Substitutions in an antibody Fv against a halobacterial Hth domain-containing protein

The target is an Hth domain-containing protein from Halobacteria: MPRERNEESGKYTERYPPDTFVTALEELSGAATTQEVADEVGCAYRTAFAKLSELEDAGEITSRTVGNAYLWHPVSAE

The starting Fv, numbered sequentially along each chain: VH: EVQLQQSGTVLARPGASVKMSCEASGYTFTSYSMHWLKKRPGQGLEWIGTINLRTGRTSYNQRFKGKAKLTAVTSTSTAYMELSSLTNEDSAVYYCTRYDVIGGILIGFAYWGQGTTLTVSS VL: DIQMTQTTSSLSASLGDRVTISCRASQDIYDILTWYQQKPDGTVKLLIYYADDLASGVPSRFSGSGSGTDYSLTISNLEQEDVANYFCQQELSEPRTFGGGTKLEIK

The two are predicted to dock like this:
């Protein structure tokens, strides 16, 4: 049975332990912009965006638009 | 093999509604959001919106709110888009598409349906 | 909305040429830009993600560059199979928006 998500590449996974970005959202009181998450984790903006977008696509978090940026938050906070 | 199979060409009258489908196979349907795009001749693609198939949440381009409605039936792995109050401006090719994920990141629209052509004429 | 502009709508080149296709965003998009290829038969292939990362299975003669508002796709050593429409997309914000495309032809 194939995996639900493609996890073949370890490039980003090896740099960041599992749950790094979910934990960052929790530490930021459950809602944060991409820049805030990037600063909390210590990574590039596009790295944070790419990881958070994957979590949203999987249905684990969601977002709303504030200006031209996303504010990320847990699905249950809606 | 991931496949997105779209429903056939639609001919419609102004003021009508149409519902088109996108049947997914080769992957777990609820693991990925489905996106819908519009392409008119001589124009760039327009993003219509998305439906998250795990949560049922939708998000729409403001230009298509009230025009498009995105739904899905998970038991048949089929996403749907309904377009209402049709005008000539709705004549276009419509695509369903899905992101790919490599190494825990989204890498853009990697899987596309073949397109559904809608023609609205009196 | 973030507007994506490809000012060159068509481009004609010879086999073996090096061509560059430009894409401009109306504001900084933080390298969150994707390039696509649509062949004449209608099929679409993702070429480049996050401005400069080559997708799996894409020939290395394709490359992406740029930052901020200005981005480019370069095709080196042009081949007949490269006849296609090339378009960019920003993923930074909703609505996702696309460039109008650049149609590449072999003369």
């Amino acid at each position: 049975m194939p995996r639900e998500r493609n996890e073949e590449s370890g490039k980003y996974t090896e740099r960041y332990p599992p749950d790094t970005f979910v934990t960052a959202l929790e530490e930021l009181s459950g809602a944060a912009t991409t820049q805030e998450v990037a600063d909390e984790v210590g990574c590039a903006y596009r790295t944070a965006f790419a990881k958070l977008s994957e979590l949203e696509d999987a249905g684990e978090i969601t977002s709303r638009t504030v200006g031209n940026a996303y504010l990320w938050h847990p699905v249950s906070a809606e | 093999e991931v496949q997105l199979q779209q429903s056939g060409t639609v001919l419609a009258r102004p003021g009508a509604s149409v519902k088109m489908s996108c049947e997914a196979s080769g992957y777990t349907f609820t693991s990925y959001s489905m996106h819908w795009l519009k392409k008119r001749p001589g124009q760039g693609l327009e993003w219509i919106g998305t439906i998250n198939l795990r949560t049922g949440r939708t998000s729409y381009n403001q230009r298509f709110k009230g025009k498009a409605k995105l739904t899905a039936v998970t038991s048949t792995s089929t996403a749907y888009m309904e377009l209402s109050s049709l005008t000539n401006e709705d004549s276009a090719v419509y695509y369903c598409t899905r992101y790919d994920v490599i190494g825990g990141i989204l890498i853009g629209f990697a899987y596309w349906g073949q397109g559904t052509t809608l023609t609205v004429s009196s | 909305d973030i507007q994506m502009t490809q000012t060159t709508s068509s481009l004609s080149a010879s086999l073996g040429d090096r061509v560059t296709i430009s894409c401009r965003a109306s504001q900084d998009i933080y390298d969150i830009l994707t390039w696509y290829q649509q062949k004449p038969d209608g099929t679409v292939k993702l070429l480049i993600y996050y401005a400069d990362d080559l997708a799996s299975g894409v020939p290395s003669r394709f490359s992406g560059s740029g930052s901020g508002t200005d981005y480019s796709l370069t095709i080196s050593n042009l081949e007949q199979e490269d006849v296609a429409n090339y378009f960019c997309q920003q993923e930074l914000s909703e609505p996702r928006t696309f460039g109008g495309g650049t149609k590449l032809e072999i003369k």

All structures and binding outcomes here are computed predictions, and none comes from a measurement.

1. The first mutant combines heavy-chain Y32N with light-chain Y30I and L92Q. Heavy-chain Tyr32 rests against target Arg5, and both light-chain residues against target Tyr45. The combination is predicted to destabilize the complex greatly relative to the starting design. No reliable binding mode emerges, possibly because two aromatic contacts are removed at once.

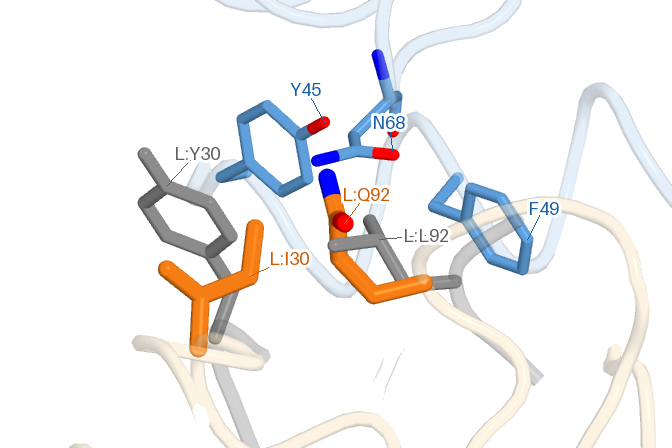
Light-chain L92Q and Y30I, overlaid on the earlier pose near target Tyr45, Phe49 and Asn68, with old side chains gray, new ones orange and target residues blue. These views use one predicted model apiece and draw its polar contacts as dashes; the text goes by what most predictions agree on, which may be fewer bonds.

2. Heavy-chain L106F accompanies light-chain Y50S and L92P. Heavy-chain Leu106 covers target Ser53, Glu54 and Asp57, light-chain Tyr50 contacts target Arg46 and Ala50, and light-chain Leu92 meets target Tyr45. Strong destabilization is predicted, and the starting design remains the current lead. The Fv cannot be placed with confidence, perhaps because three contacting loops change together.

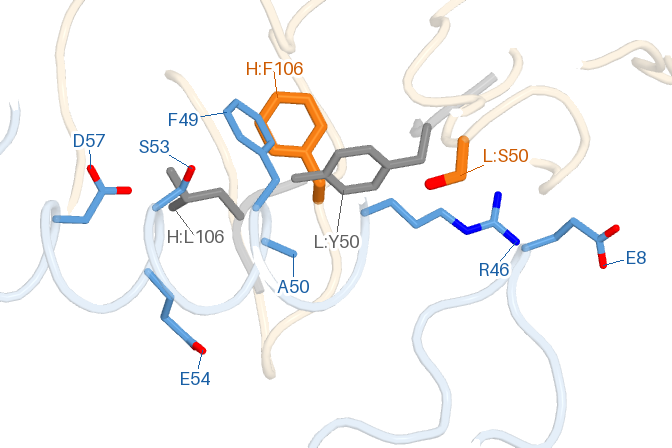
Heavy-chain L106F and light-chain Y50S near target Arg46, Ala50, Ser53, Glu54 and Asp57.

3. Heavy-chain D100G replaces an aspartate with no steady target contact, while light-chain L92Q replaces the leucine against target Tyr45. The pair is predicted to stabilize the complex and becomes the current lead. Light-chain Gln92 keeps the packing and adds a hydrogen bond to that tyrosine, and light-chain Ser93 gains one to the backbone of target Asn68. An amide plausibly suits the partly polar tyrosine, though the glycine may also contribute.

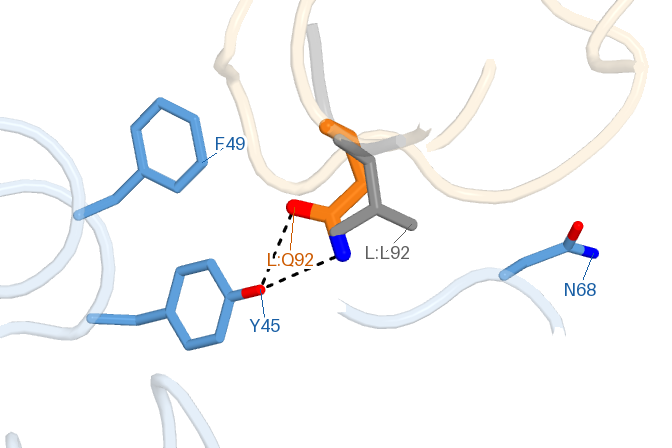
Light-chain L92Q beside target Tyr45, Phe49 and Asn68.

4. Heavy-chain R57Q and V101P alter residues lying against target Thr62 and Glu54, respectively. The mutant is predicted to destabilize the complex severely and is dropped. Its binding geometry is uncertain, but proline restricts the backbone and may distort CDR-H3.

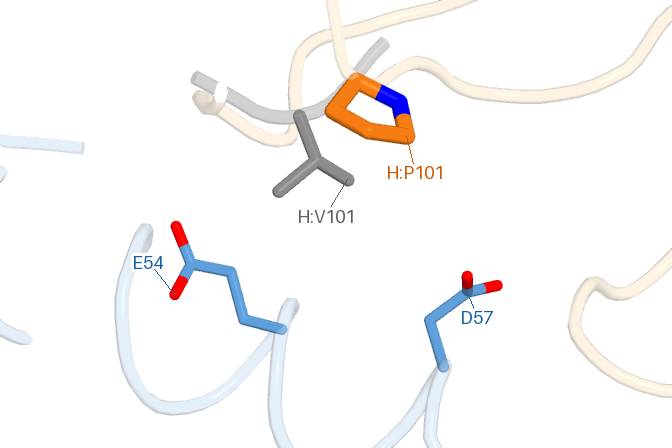
Heavy-chain V101P near target Glu54 and Asp57.

5. Heavy-chain I102D and I105F come with light-chain S93Y. Heavy-chain Ile102 grazes target Asn6, heavy-chain Ile105 sits against target Tyr12, Ala50 and Lys51, and the serine hydrogen-bonds to target Asn68. The prediction is a destabilized complex, so the current lead stays. Both new rings find additional contacts, but the Fv shifts, and CDR-H3 loses hydrogen bonds to target Ala50 and Lys51 and a contact with Glu54. The added bulk may displace the loop.

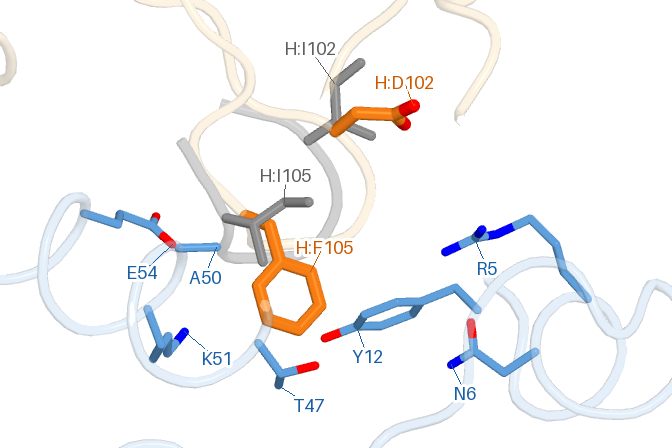
Heavy-chain I105F and I102D near target Asn6, Tyr12, Thr47, Ala50 and Lys51.

6. Heavy-chain I105G removes the side chain against target Tyr12, Ala50 and Lys51, and light-chain E94L replaces a glutamate hydrogen-bonded to target Tyr70. Together they are predicted to stabilize the complex, and both are carried forward. The leucine lies against target Tyr70, the glycine only brushes the target helix, and light-chain Asp31 loses its salt bridge to target Arg46. The contacts do not readily explain the gain, although leucine may be cheaper to bury than a charged glutamate.

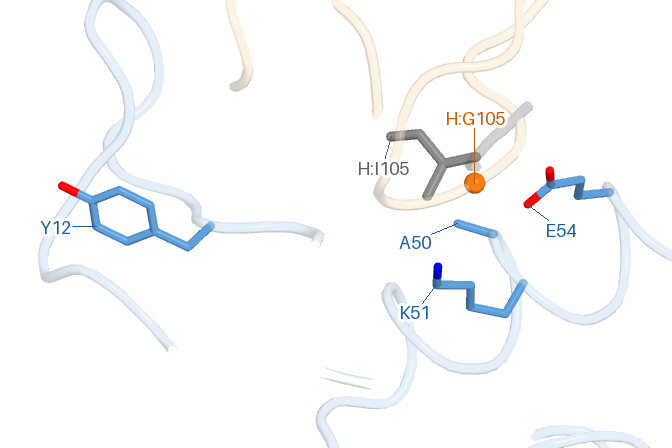
Heavy-chain I105G near target Tyr12, Ala50, Lys51 and Glu54.

7. Heavy-chain Y32N and R54K join light-chain Q27L. In the current lead, the tyrosine grazes target Asp57, the arginine hydrogen-bonds to the backbone of target Ala58 and touches Gly59, and the glutamine hydrogen-bonds to target Asn68. Predicted to stabilize the complex, this mutant becomes the current lead. Both of those hydrogen bonds disappear, but the lysine stays against target Gly59, and heavy-chain Asn32 forms a hydrogen bond to target Asp57 that may outweigh the losses.

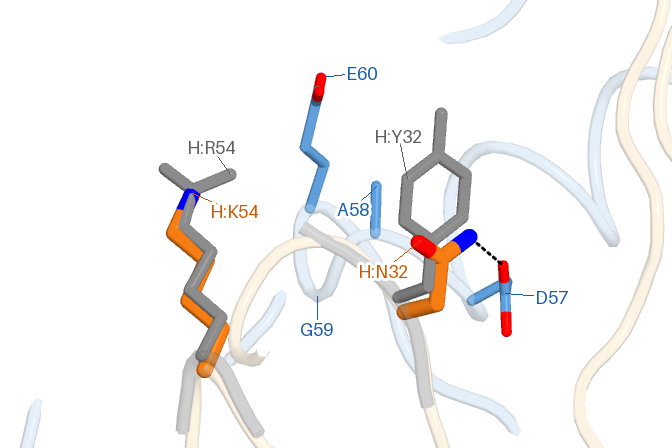
Heavy-chain R54K and Y32N near target Asp57, Ala58 and Gly59.

8. Heavy-chain R57F replaces an arginine in marginal contact with target Thr62 and Glu78, and heavy-chain L106I changes the leucine over target Ser53, Glu54 and Asp57. Predicted stability is essentially unchanged, and neither is kept. The phenylalanine reaches target Val75, while the isoleucine reproduces the leucine's contacts, including a backbone hydrogen bond with target Ala50. An aliphatic side chain of equal size appears tolerated.

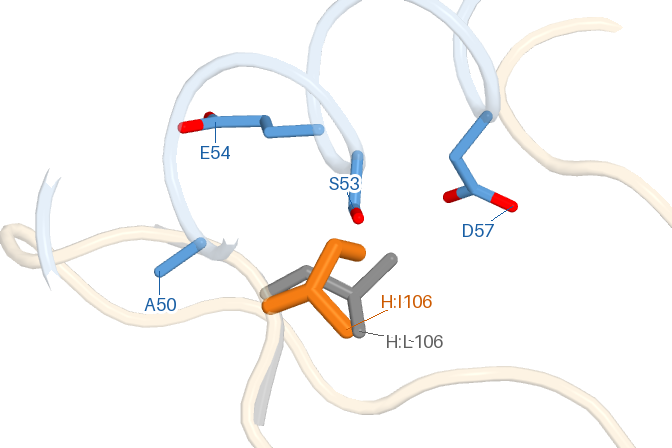
Heavy-chain L106I beside target Ala50, Ser53, Glu54 and Asp57.

9. Heavy-chain L106M changes the same helix-facing leucine, alongside light-chain D53G and S93E. The aspartate forms a salt bridge with target Arg46, and the serine touches target Asn68. A large destabilization is predicted, leaving the current lead in place. No dependable pose is available, but losing a charge partner for the arginine is one plausible cause.

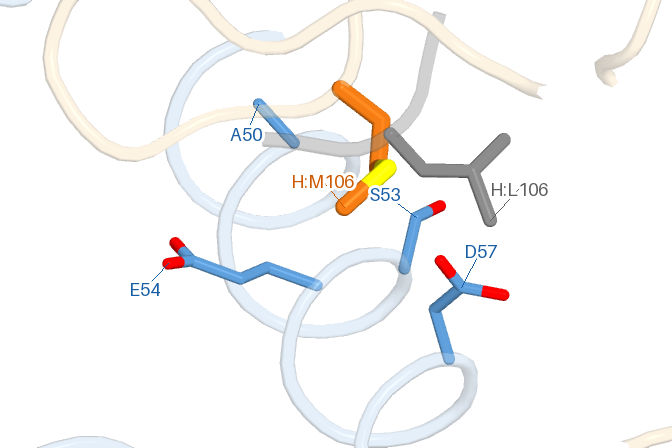
Heavy-chain L106M near target Ala50, Ser53, Glu54 and Asp57.

10. Heavy-chain G105I restores isoleucine where glycine skims target Ala50, Lys51 and Glu54, and light-chain Y30I replaces the ring against target Tyr45. The pair is predicted to destabilize the complex and is not retained. Heavy-chain Ile105 regains its original contacts, and light-chain Ile30 still meets target Tyr45, so the contacts leave the loss unexplained. Reduced loop flexibility or the loss of aromatic pairing could be responsible.

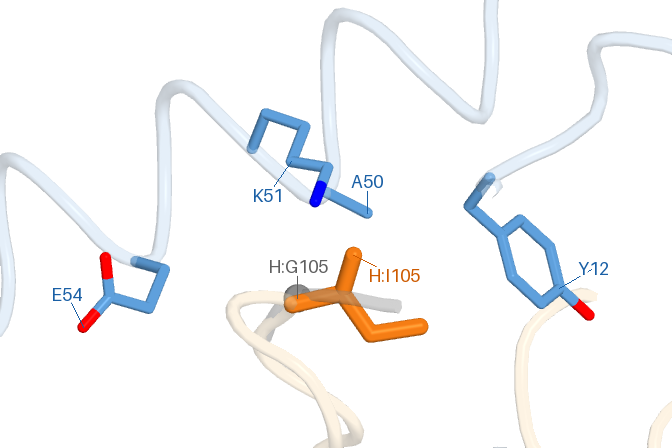
Heavy-chain G105I near target Tyr12, Ala50, Lys51 and Glu54.

11. Heavy-chain L106Y places a ring over target Ser53, Glu54 and Asp57, and light-chain L27Y replaces a leucine that scarcely reaches target Asn68. The mutant is predicted to destabilize the complex greatly and is set aside. Heavy-chain Tyr106 still covers the helix but lacks the backbone hydrogen bond with target Ala50. Heavy-chain Asn32 and Tyr99 release target Asp57, and heavy-chain Ser33 changes its bonding to that residue, suggesting that the ring disturbs a close fit.

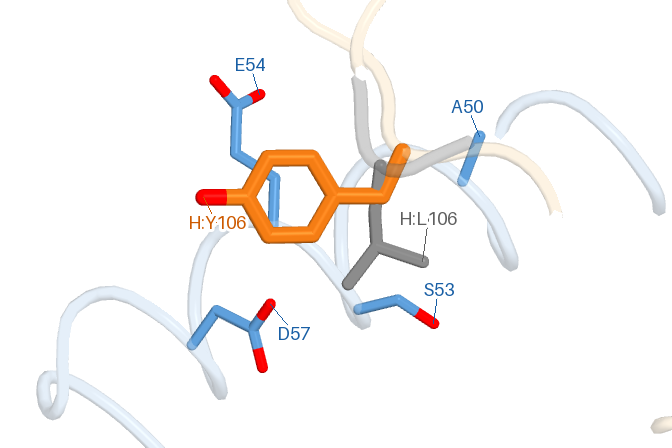
Heavy-chain L106Y beside target Ala50, Ser53, Glu54 and Asp57.

12. Light-chain Y49V alters a framework residue at the fringe of target Arg46, and light-chain L94F enlarges the leucine on target Tyr70. Destabilization is predicted, and the current lead stands. The phenylalanine adds packing with target Thr65 and backbone hydrogen bonding with Asn68, and CDR-H3 gains hydrogen bonds, while light-chain Tyr50 loses contact with target Phe49. These changes, mostly gains, do not account for the outcome.

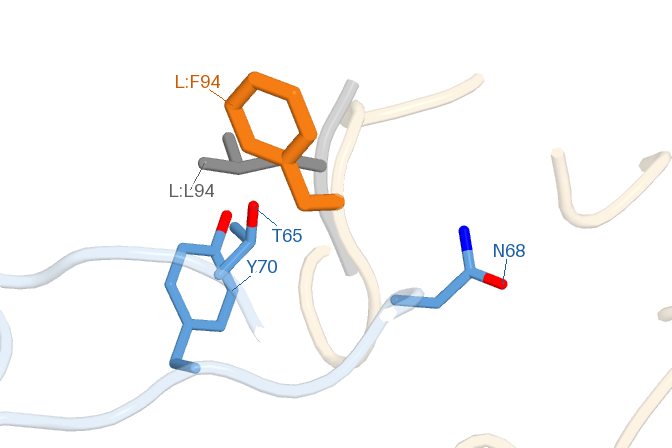
Light-chain L94F near target Thr65, Asn68 and Tyr70.

13. Heavy-chain Y99Q replaces a tyrosine against target Asp57, and heavy-chain G104I adds a side chain where glycine hardly touches target Ala50 and Lys51. The pair is predicted to stabilize the complex and becomes the current lead. Heavy-chain Ile104 nestles among target Tyr12, Arg46, Thr47 and Ala50, and light-chain Asp31 recovers its salt bridge to target Arg46. The glutamine makes no steady contact, and a hydrogen bond to target Asp57 passes from heavy-chain Asn32 to Ser33. Burial of the isoleucine is the likeliest benefit, though it is not tested alone.

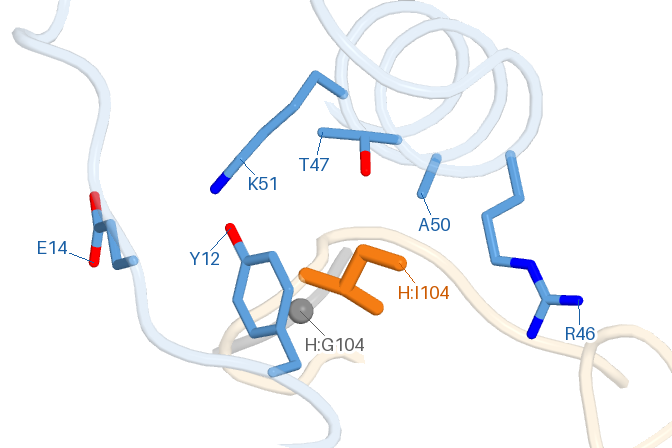
Heavy-chain G104I among target Tyr12, Arg46, Thr47 and Ala50.

14. Heavy-chain K54S shortens the lysine along target Ala58 and Gly59, and light-chain Y30N replaces the tyrosine on target Tyr45. The complex is predicted to be strongly destabilized, and neither is adopted. No trustworthy placement results; these small polar residues may be unable to maintain the packing.

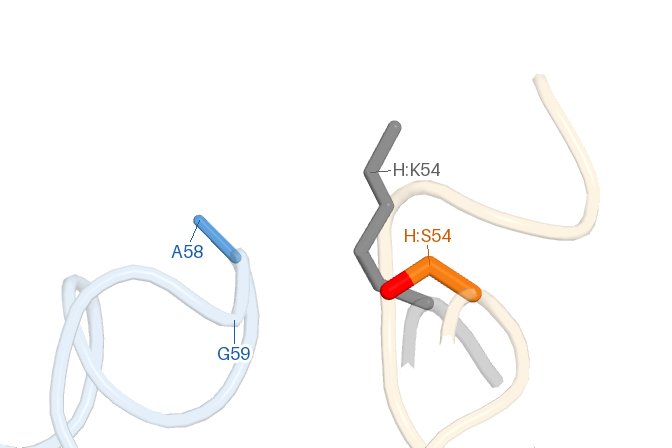
Heavy-chain K54S, overlaid on the earlier pose near target Ala58 and Gly59.

15. Light-chain Y30S and L94N change the partners of target Tyr45 and Tyr70, respectively. They are predicted to destabilize the complex severely and are discarded. The binding mode is unresolved, but both target rings would probably lose nonpolar cover.

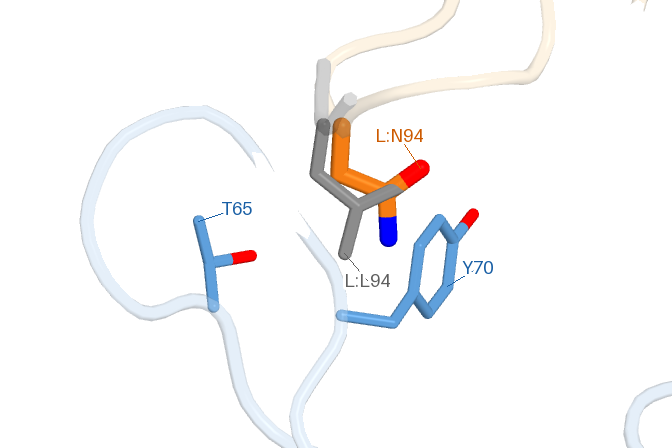
Light-chain L94N, overlaid on the earlier pose near target Thr65 and Tyr70.

16. Heavy-chain S33H replaces the serine hydrogen-bonded to target Asp57, and heavy-chain G105R replaces the glycine beside target Ala50, Lys51 and Glu54. The prediction is a large destabilization, so the current lead is retained. The new contacts cannot be assigned reliably, but histidine may crowd the aspartate, and arginine would bring bulk and positive charge near target Lys51.

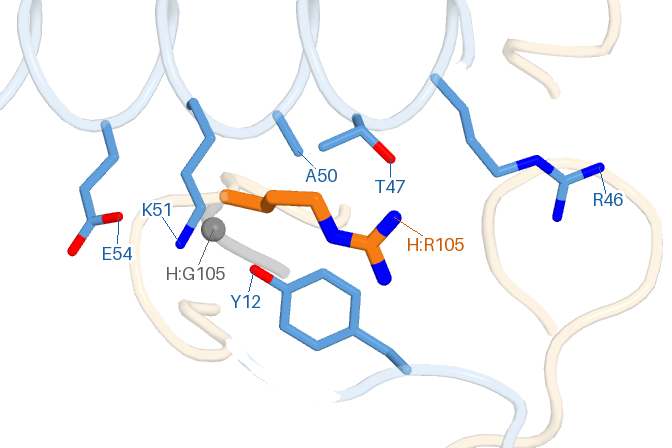
Heavy-chain G105R, overlaid on the earlier pose near target Tyr12, Ala50, Lys51 and Glu54.

The best design is mutant 13, which carries heavy-chain Y32N, R54K, Y99Q, D100G, G104I and I105G with light-chain Q27L, L92Q and E94L. It is predicted to form a far more stable complex than the starting Fv, with a confidently modelled interface.

Its sequence: VH: EVQLQQSGTVLARPGASVKMSCEASGYTFTSNSMHWLKKRPGQGLEWIGTINLKTGRTSYNQRFKGKAKLTAVTSTSTAYMELSSLTNEDSAVYYCTRQGVIGIGLIGFAYWGQGTTLTVSS VL: DIQMTQTTSSLSASLGDRVTISCRASLDIYDILTWYQQKPDGTVKLLIYYADDLASGVPSRFSGSGSGTDYSLTISNLEQEDVANYFCQQEQSLPRTFGGGTKLEIK

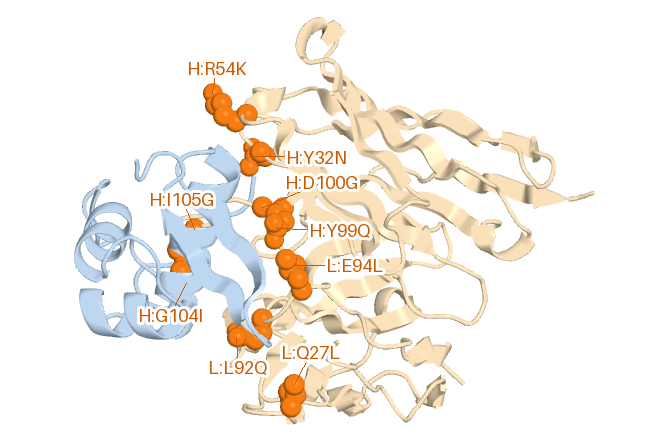
The final complex, with the target pale blue, the Fv pale orange and side chains that differ from the start as orange spheres.

Because every mutant combines substitutions, preferences at single positions remain inferences. Along the target helix from Tyr45 to Ala58, the predictions favor branched aliphatic side chains at heavy-chain 101, 104 and 106, glycine at heavy-chain 105, and a small hydrogen-bonding residue at heavy-chain 33 for target Asp57. They also favor light-chain Tyr30 and Gln92 against target Tyr45, aspartates at light-chain 31, 52 and 53 around target Arg46, and light-chain Leu94 against target Tyr70. They disfavor mutants that remove the ring at light-chain 30 or the charge at light-chain 53, put proline at heavy-chain 101 or light-chain 92, add bulk at heavy-chain 105, or place an aromatic residue or methionine at heavy-chain 106.